# Reading a minibinder's interface with an asparagus phosphotransfer protein

The starting design is a 65-residue minibinder, two helices joined by a loop, lying against the helices of a histidine-containing phosphotransfer protein from Asparagus officinalis.

Target: MASMNPKERRDAFADSMIAEGLLDQQFNQLLMLEEDGGGFLVEVIKLFCDDSERMISELSSLIDQPVVDFQKVGSFVHQLKGSSSSIGAHNIMVACMHFRQFCEQNDKQGCFRALNAVKNEYYRLQAKFNILVQLSREC

Starting design: QEEEERRRREEMREERREMQEAFLLLLKLASKMGDDDGDDDEAMELYDEAQEMLYEQVDELVEAQ

A model of the two together, with the target as the first chain:
């Protein structure tokens, strides 16, 4: 283990997430808003993950219907895109942009594939966020 | 002199907390906009504008440190 203090370990892990492309530079702005001993980052990550899982579940239910309500699908996709952009989750945001295109084309099969791409990107990010939350709580 | 410097630092901390609260509010509002299928187009545009304004204020706060 490096001789870094907890804050340095948290920040280094967040930097690695950005270098890997899971997060973009907007996440640095959130990191800089965090206070010593504060819970802001944990609250943001928890809210994002809870909302993302809810929206993904709703999207799955809608797309699984025999007749897809593409307007409602598009609304949830827009929400998820905005959420992802806010936290700096670039890959999820891009996946949502592709997802929206399939919604506009009323392409059910395209939406199914796009939802799977969103899920994959979300689970990769969530796994890293779980570690970042643990490191943040040690600060 | 010292009182004015302490007062300035307290103002900076308060601005940071206000930005934290504003960001959390924006994230919570995003999760609600799709639930009702209401006036989503204008609401989403206002959300995007508010988010952009918030990040501009964050950049100013960081540079002031």
């Amino acid at each position: 283990m490096a001789s870094m203090n907890p804050k340095e370990r948290r920040d280094a892990f967040a930097d690695s997430m950005i270098a890997e492309g899971l997060l973009d530079q907007q996440f640095n702005q959130l990191l800089m808003l965090e206070e010593d001993g504060g819970g802001f980052l944990v609250e943001v990550i928890k809210l994002f993950c809870d909302d993302s899982e809810r929206m993904i579940s709703e999207l799955s239910s809608l797309i699984d219907q025999p007749v897809v309500d593409f307007q409602k699908v598009g609304s949830f996709v827009h929400q998820l895109k905005g959420s992802s952009s806010s936290i700096g989750a670039h890959n999820i945001m891009v996946a949502c942009m592709h997802f929206r295109q399939f919604c506009e084309q009323n392409d059910k099969q395209g939406c199914f594939r796009a939802l799977n791409a969103v899920k994959n990107e979300y689970y990769r990010l969530q796994a890293k966020f779980n570690i970042l939350v643990q490191l943040s709580r040690e600060c | 002199q010292e009182e004015e410097e302490r007062r300035r630092r307290e103002e900076m901390r308060e601005e940071r907390r206000e930005m934290q609260e504003a960001f959390l509010l924006l994230l919570k509002l995003a999760s609600k906009m799709g639930d009702d299928d209401g006036d989503d187009d204008e609401a989403m545009e206002l959300y995007d504008e508010a988010q952009e304004m918030l990040y501009e204020q964050v950049d100013e706060l960081v540079e002031a440190q």

On the binder's first helix, Phe23, Leu24 and Leu27 cover a greasy patch around target Phe40, Val44 and Leu47. The second helix runs from target His78 past Ser86 to Met32. Nothing here is measured: every structure and effect is a computer prediction.

Each mutant is built on the working design, the best so far, and compared with it. Residues belong to the binder unless identified as the target's.

## The two helices

Tyr55 touches target Gln26 and Gln29 and hydrogen-bonds to the backbone of target Ser86, while Leu61 grazes target Leu33. Would you expect Tyr55Leu with Leu61Phe to help the binder engage?

Result: Yes, it is predicted to help, and this becomes the working design. Leu55 keeps only target Gln26, but Phe61 settles on target Leu33, and Asp48 gains a hydrogen bond to target His78. The larger ring may cover that leucine better.

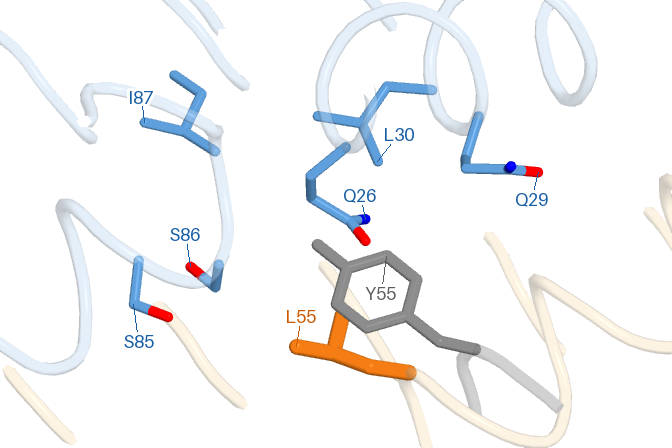
Tyr55Leu near target Gln26, Gln29 and Ser86, with the old side chain gray, the new one orange and target residues blue. In every panel, a dashed line is a polar contact in that particular model; some don't hold up in repeat predictions, and the text doesn't count them.

Gln20 hydrogen-bonds to the backbone of target Leu33, Leu24 covers target Phe40, Glu43 and Val44, Asp39 brushes target Ser75, and Asp48 holds target His78. Does a mutant with Gln20Ile, Leu24Ile, Asp39Gln and Asp48Leu retain less affinity?

Result: Yes, far less in the model. Ile20 still packs, Ile24 loses target Val44, and Gln39 and Leu48 find no steady partner. Hydrocarbon side chains cannot replace the hydrogen bonds at 20 and 48, a plausible cost.

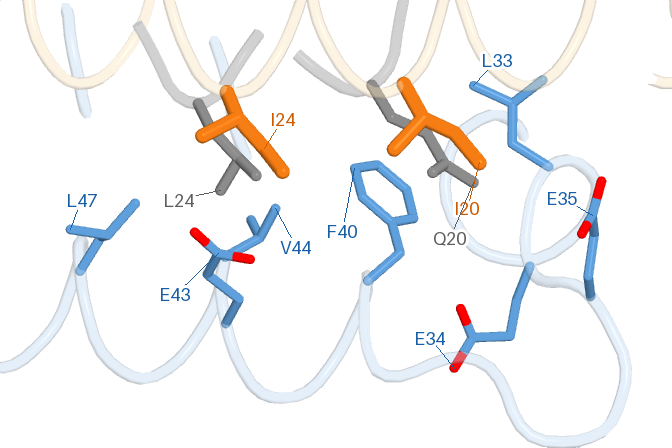
Leu24Ile and Gln20Ile beside target Leu33, Phe40 and Val44.

Leu27 touches target Val44, Leu47 and Ser83, Lys28 lies on target Leu47, and Leu55 meets target Gln26. With Leu27Ile, Lys28Arg and Leu55Met, is binding tighter or looser?

Result: Looser, by prediction, although Arg28 gains a salt bridge to target Glu43 and Met55 keeps its partner. Ile27 loses target Ser83, so branching near the backbone may fit poorly here.

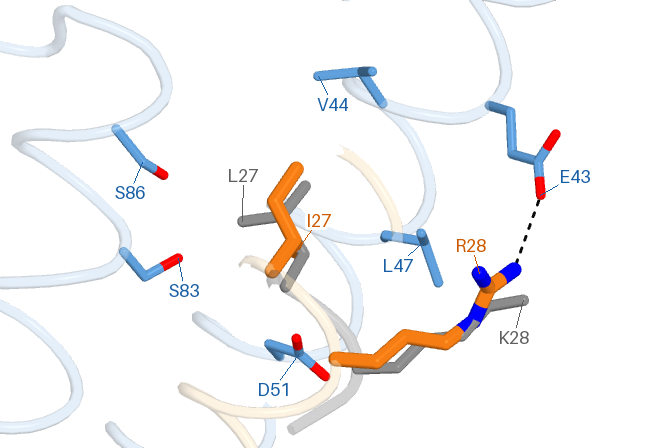
Leu27Ile and Lys28Arg near target Glu43, Val44 and Leu47.

Ser31 rests on target Asp51, Asp35 forms a salt bridge with target Arg54, and Met44 lies on target His78. Would Ser31Arg, Asp35Asn and Met44Leu make any difference?

Result: No, modelled binding is essentially unchanged. Leu44 keeps its contact, and Arg31 pairs with target Asp51. That gain may be offset by Arg31 sitting near the positive target Arg54, and by the lost bridge at 35.

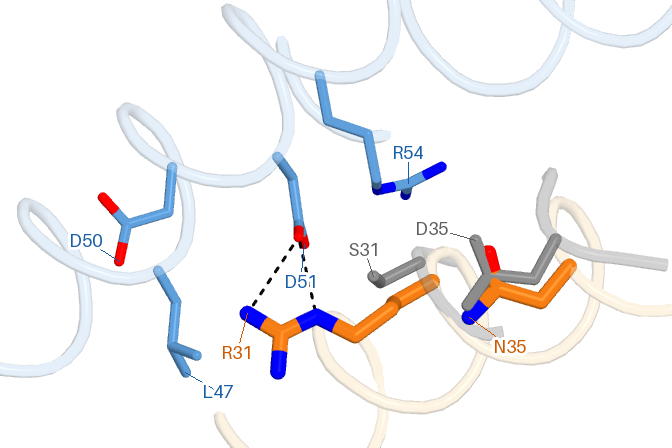
Ser31Arg and Asp35Asn opposite target Asp51 and Arg54.

## Around the hydrophobic patch

Phe23 nestles among target Leu30, Phe40, Val44 and Ser86. Gln20 holds the backbone of target Leu33, Asp39 skims target Ser75, and Met44 touches target His78. Would Gln20Tyr, Phe23Ser, Asp39Tyr and Met44His bind better or worse?

Result: Far worse, the prediction says, with no reliable placement of the binder. Trading a well-enclosed ring for a small polar serine is a likely cause, though four mutations share the blame.

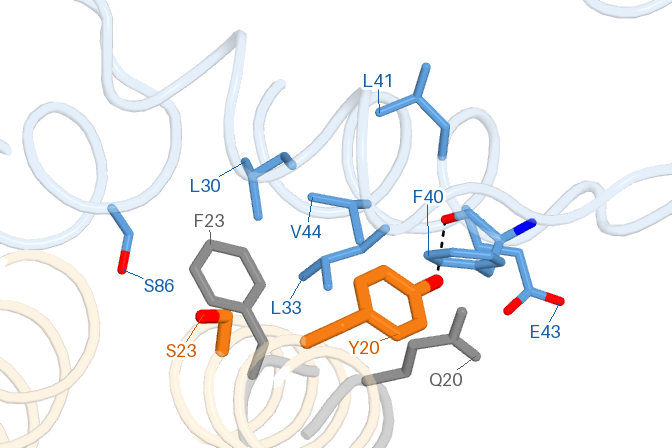
Gln20Tyr and Phe23Ser near target Leu30, Leu33 and Phe40.

Met19 touches target Leu33, Leu24 spans target Phe40, Glu43 and Val44, and Asp39 hardly reaches target Ser75. Should Met19Leu, Leu24Val and Asp39Gly help engagement?

Result: Yes, they are expected to, and all three enter the working design. Leu19 keeps its partner, Val24 gives up target Val44, and Gly39 only skims the surface. These contacts do not explain the gain.

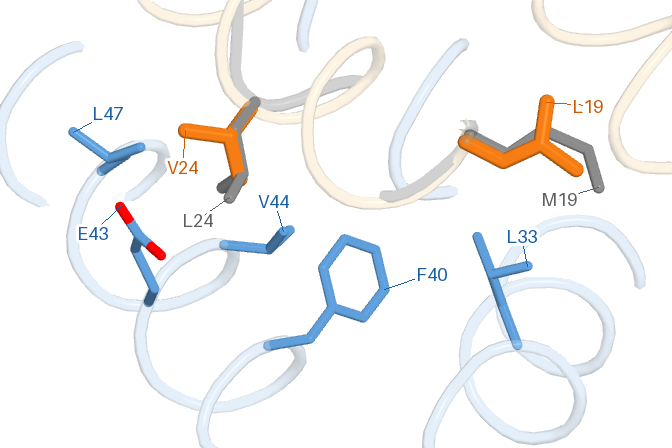
Leu24Val and Met19Leu beside target Leu33, Phe40 and Glu43.

Gln20 and Phe23 both lean on target Phe40, Ser31 hydrogen-bonds to target Asp51 and Arg54, and Gln51 to the backbone of target Gly82. Do Gln20Tyr, Phe23Arg, Ser31Thr and Gln51Leu leave less affinity?

Result: Yes, predicted affinity falls sharply, and again no trustworthy arrangement emerges. Arg23 would push a charge into a greasy site, although Tyr20 is common to both mutants that cannot be placed.

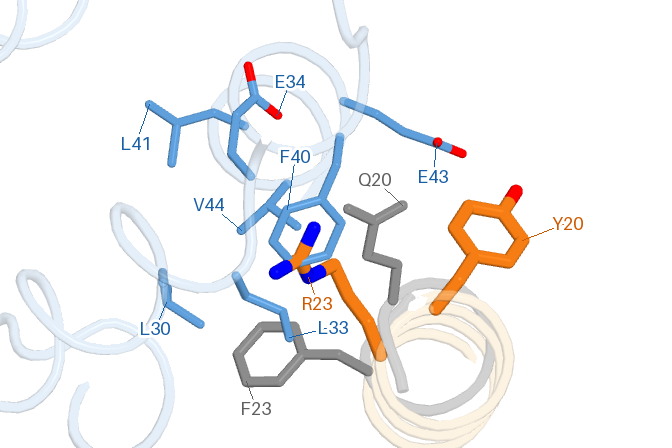
Phe23Arg and Gln20Tyr, overlaid on the earlier design's pose, near target Leu30, Leu33 and Phe40.

Phe23 sits in its pocket, and Gly38 in the loop grazes target Gln71. Do Phe23Pro and Gly38Phe tighten or loosen binding?

Result: They loosen it greatly in the model. Pro23 keeps target Leu30 and Phe40 but loses Val44 and Ser86, and Phe38 makes no lasting contact. Proline probably underfills the pocket and strains the helix.

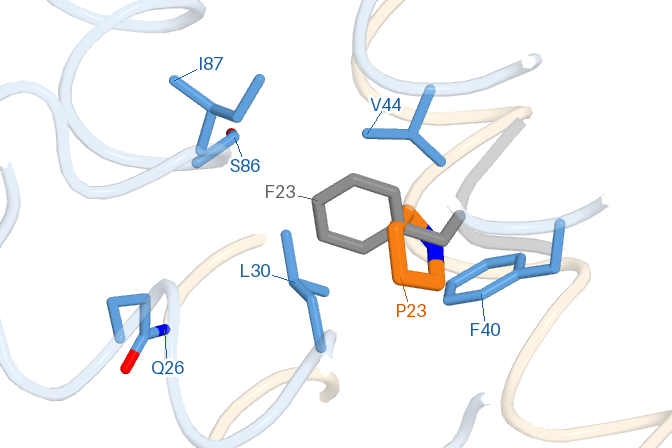
Phe23Pro among target Leu30, Phe40, Val44 and Ser86.

## The polar rim

Ala30 barely reaches target Gln79, Ser31 bonds to target Asp51 and Arg54, Asp35 pairs with that arginine, and Leu55 now rests on target Ser86. Would Ala30Met, Ser31Glu, Asp35Arg and Leu55Phe change binding?

Result: No, the prediction stays about level. Met30 packs against target Gln79 and Gly82 and Phe55 spreads further, while Glu31 loses the hydrogen bonds and Arg35 the salt bridge. Gains and losses may cancel.

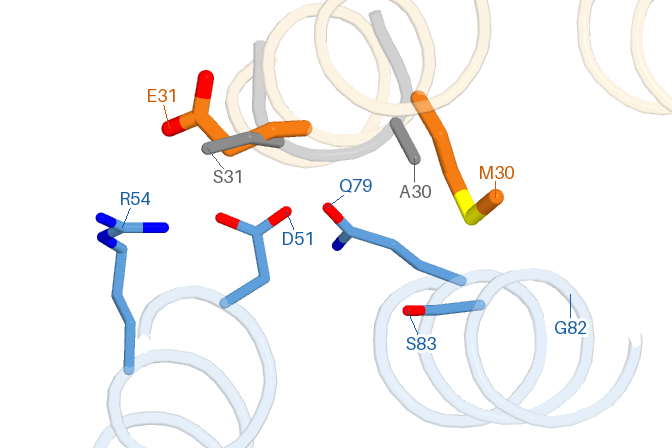
Ser31Glu and Ala30Met near target Asp51, Arg54 and Gln79.

Again Ala30 brushes target Gln79 and Leu55 touches target Ser86. Are Ala30Met and Leu55Tyr better or worse for binding?

Result: Neither, as computed. Met30 reaches target Gln79 and Tyr55 recovers its bond to the backbone of target Ser86, but Gln51 lets go of target Gly82. This hints that removing Tyr55 was not what drove the earlier gain.

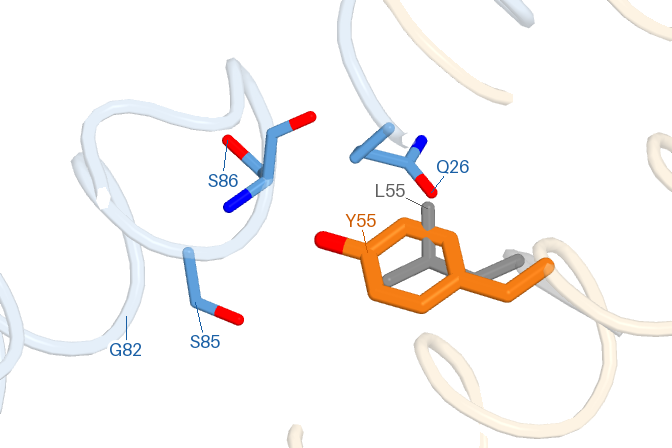
Leu55Tyr beside target Gln26 and Ser86.

Ser31 has its hydrogen bonds to target Asp51 and Arg54, and Gly38 lies at the edge of target Gln71. Would you expect Ser31Ala with Gly38Pro to help?

Result: No, predicted engagement seems unaffected. Pro38 only brushes target Ser75. Ala31 packs on target Asp51 and keeps the backbone bond to Arg54, suggesting the serine hydroxyl is dispensable.

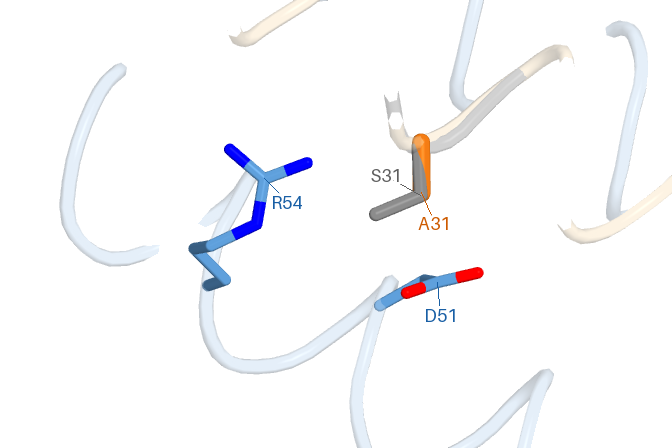
Ser31Ala opposite target Asp51 and Arg54.

## The helix ends and the loop

Arg16 hydrogen-bonds to the backbone of target Met32 and Leu33, and Val58 packs against that leucine. Does a mutant with Arg16Gln and Val58Arg retain less affinity?

Result: Yes, it is computed to retain less. Gln16 loses the bond to target Met32, while Arg58 adds bonds to target Gln26 and Ser86. Placing a charge against target Leu30 and Leu33 may cost more than those bonds return.

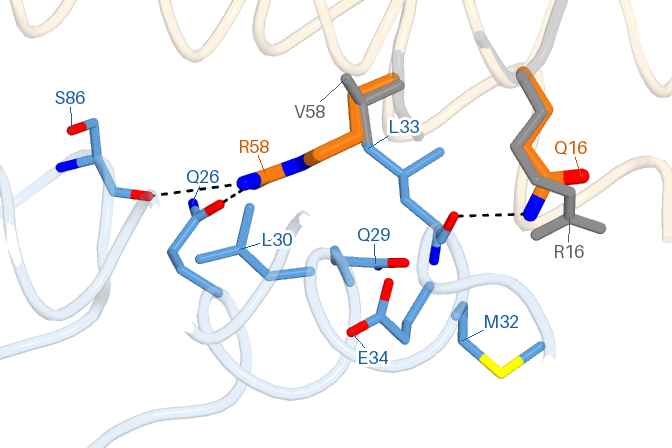
Arg16Gln and Val58Arg near target Gln26, Met32 and Leu33.

Gly34 bonds through its backbone to target Gln79, Asp35 pairs with target Arg54, Gly38 grazes target Gln71, and Val62 touches target Gln29 and Met32. Is binding tighter or looser with Gly34Thr, Asp35Lys, Gly38Pro and Val62Ala?

Result: Tighter, by prediction, making this the working design. Thr34 hydrogen-bonds to target Arg54 and packs on Phe76 and Gln79. Pro38 meets target Lys72 and Phe76, with a backbone bond to Ser75, and Ala62 keeps both partners. The new packing may outweigh having Lys35 beside the positive target Arg54. Since Pro38 brought no gain alongside Ala31, it may need these neighbours.

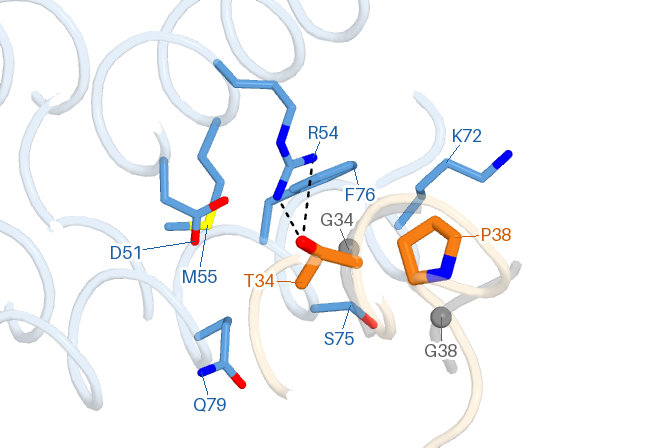
Gly34Thr and Gly38Pro against target Arg54, Lys72, Phe76 and Gln79.

## Across the binding face

Val24 touches target Phe40 and Glu43, Asp48 hydrogen-bonds to target His78, and Leu55 rests on target Ser86. Would Val24Ile, Asp48Asn and Leu55Phe alter binding?

Result: Yes, modelled binding is much weaker. Ile24 and Phe55 each touch more of the target, but Asn48 loses target His78. The histidine may need a charged partner, though Ile24 also accompanied the earlier loss of Asp48.

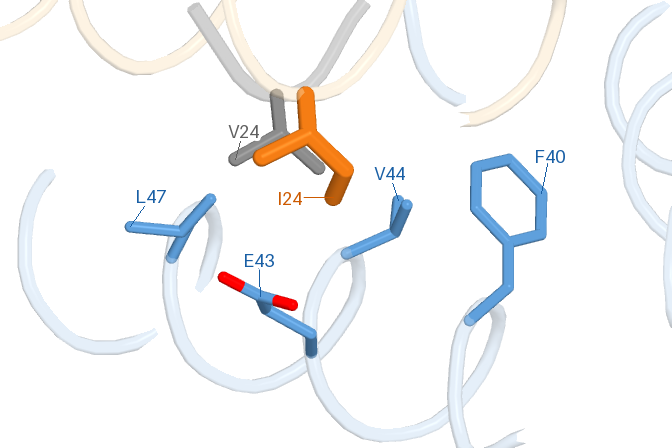
Val24Ile near target Phe40, Glu43, Val44 and Leu47.

Arg9 and Leu25 have no steady target partners, while Gln51 bonds to the backbone of target Gly82. Would Arg9Gln, Leu25Ala and Gln51Arg bind better or worse?

Result: Neither; predicted binding is about the same. Gln9 and Ala25 stay clear of the target, and Arg51 packs on target Gly82 without the hydrogen bond, which therefore seems optional.

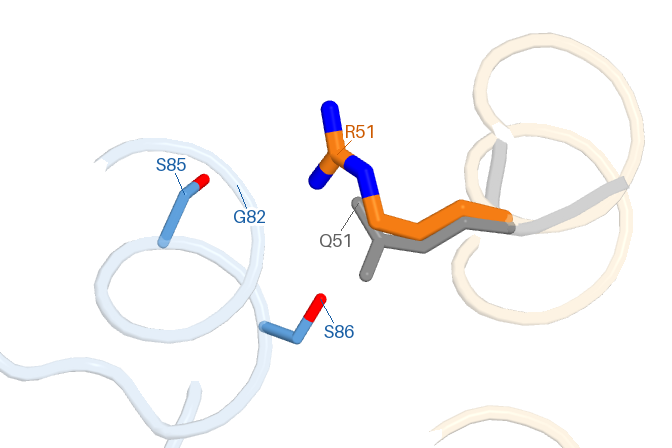
Gln51Arg beside target Gly82, Ser85 and Ser86.

Ser31 hydrogen-bonds to target Asp51, and Gln51 to target Gly82. Should Ser31Ala together with Gln51Arg help engagement?

Result: No, the model shows little effect. Both side-chain bonds give way to packing on the same partners, supporting the idea that neither is essential.

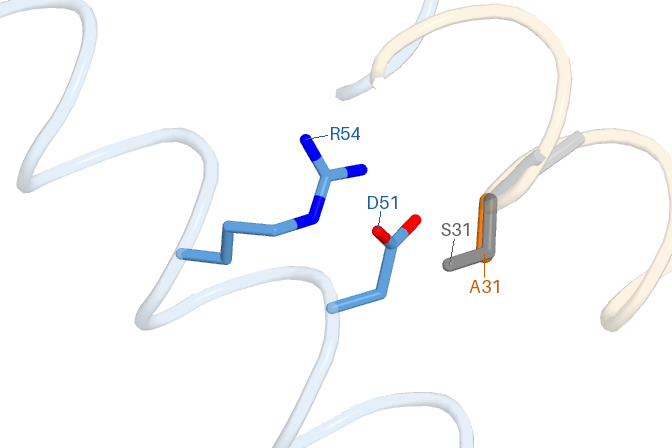
Ser31Ala next to target Asp51 and Arg54.

Arg16 holds the backbone of target Met32, Thr34 bonds to target Arg54, Met44 covers target Ser75 and His78, and Phe61 lies on target Leu33. Do Arg16Ser, Thr34Gln, Met44Gln and Phe61Ile leave less affinity?

Result: Yes, far less is predicted. Gln34 keeps its partners, but Ser16 retains only a bond to the backbone of target Leu33, Gln44 loses target Ser75, and Ile61 loses contact. Uncovering target Leu33 from two sides probably contributes.

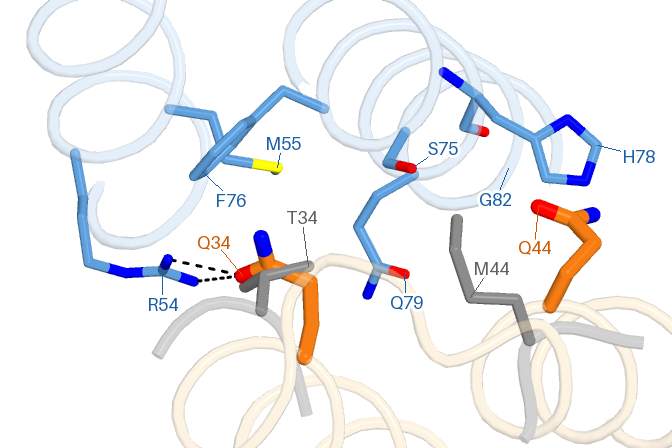
Thr34Gln and Met44Gln near target Arg54, Ser75, His78 and Gln79.

## What this target wants

The best design carries Met19Leu, Leu24Val, Gly34Thr, Asp35Lys, Gly38Pro, Asp39Gly, Tyr55Leu, Leu61Phe and Val62Ala. It is predicted to bind far better than the start, with a confidently modelled interface.

Best design: QEEEERRRREEMREERRELQEAFVLLLKLASKMTKDDPGDDEAMELYDEAQEMLLEQVDEFAEAQ

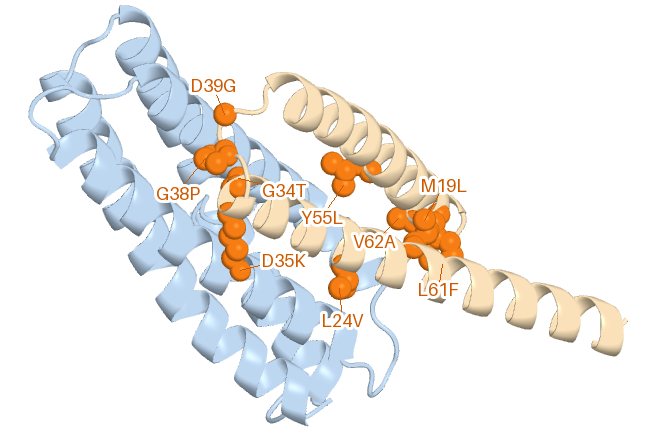
The whole complex, with the target pale blue, the binder pale orange and side chains that differ from the start as orange spheres.

Because mutations came in groups, each position's role is an inference. The predictions favor a hydrophobic centre, with aromatic Phe23 against target Leu30, Phe40 and Val44, flanked by compact Val24 and by Leu27. They favor covering target Leu33 with Leu19, Val58 and Phe61, while Arg16 and Gln20 hydrogen-bond to the backbone there. Further along, they favor acidic Asp48 at target His78, and Thr34 and Pro38 around target Phe76.

Positions 31, 35, 51 and 55 accept varied side chains, and extra contacts alone are no sign of improvement. The predictions argue against small, charged or helix-breaking residues at 23, removing the charge at 48, replacing Gln20, shortening Arg16, and putting arginine at 58.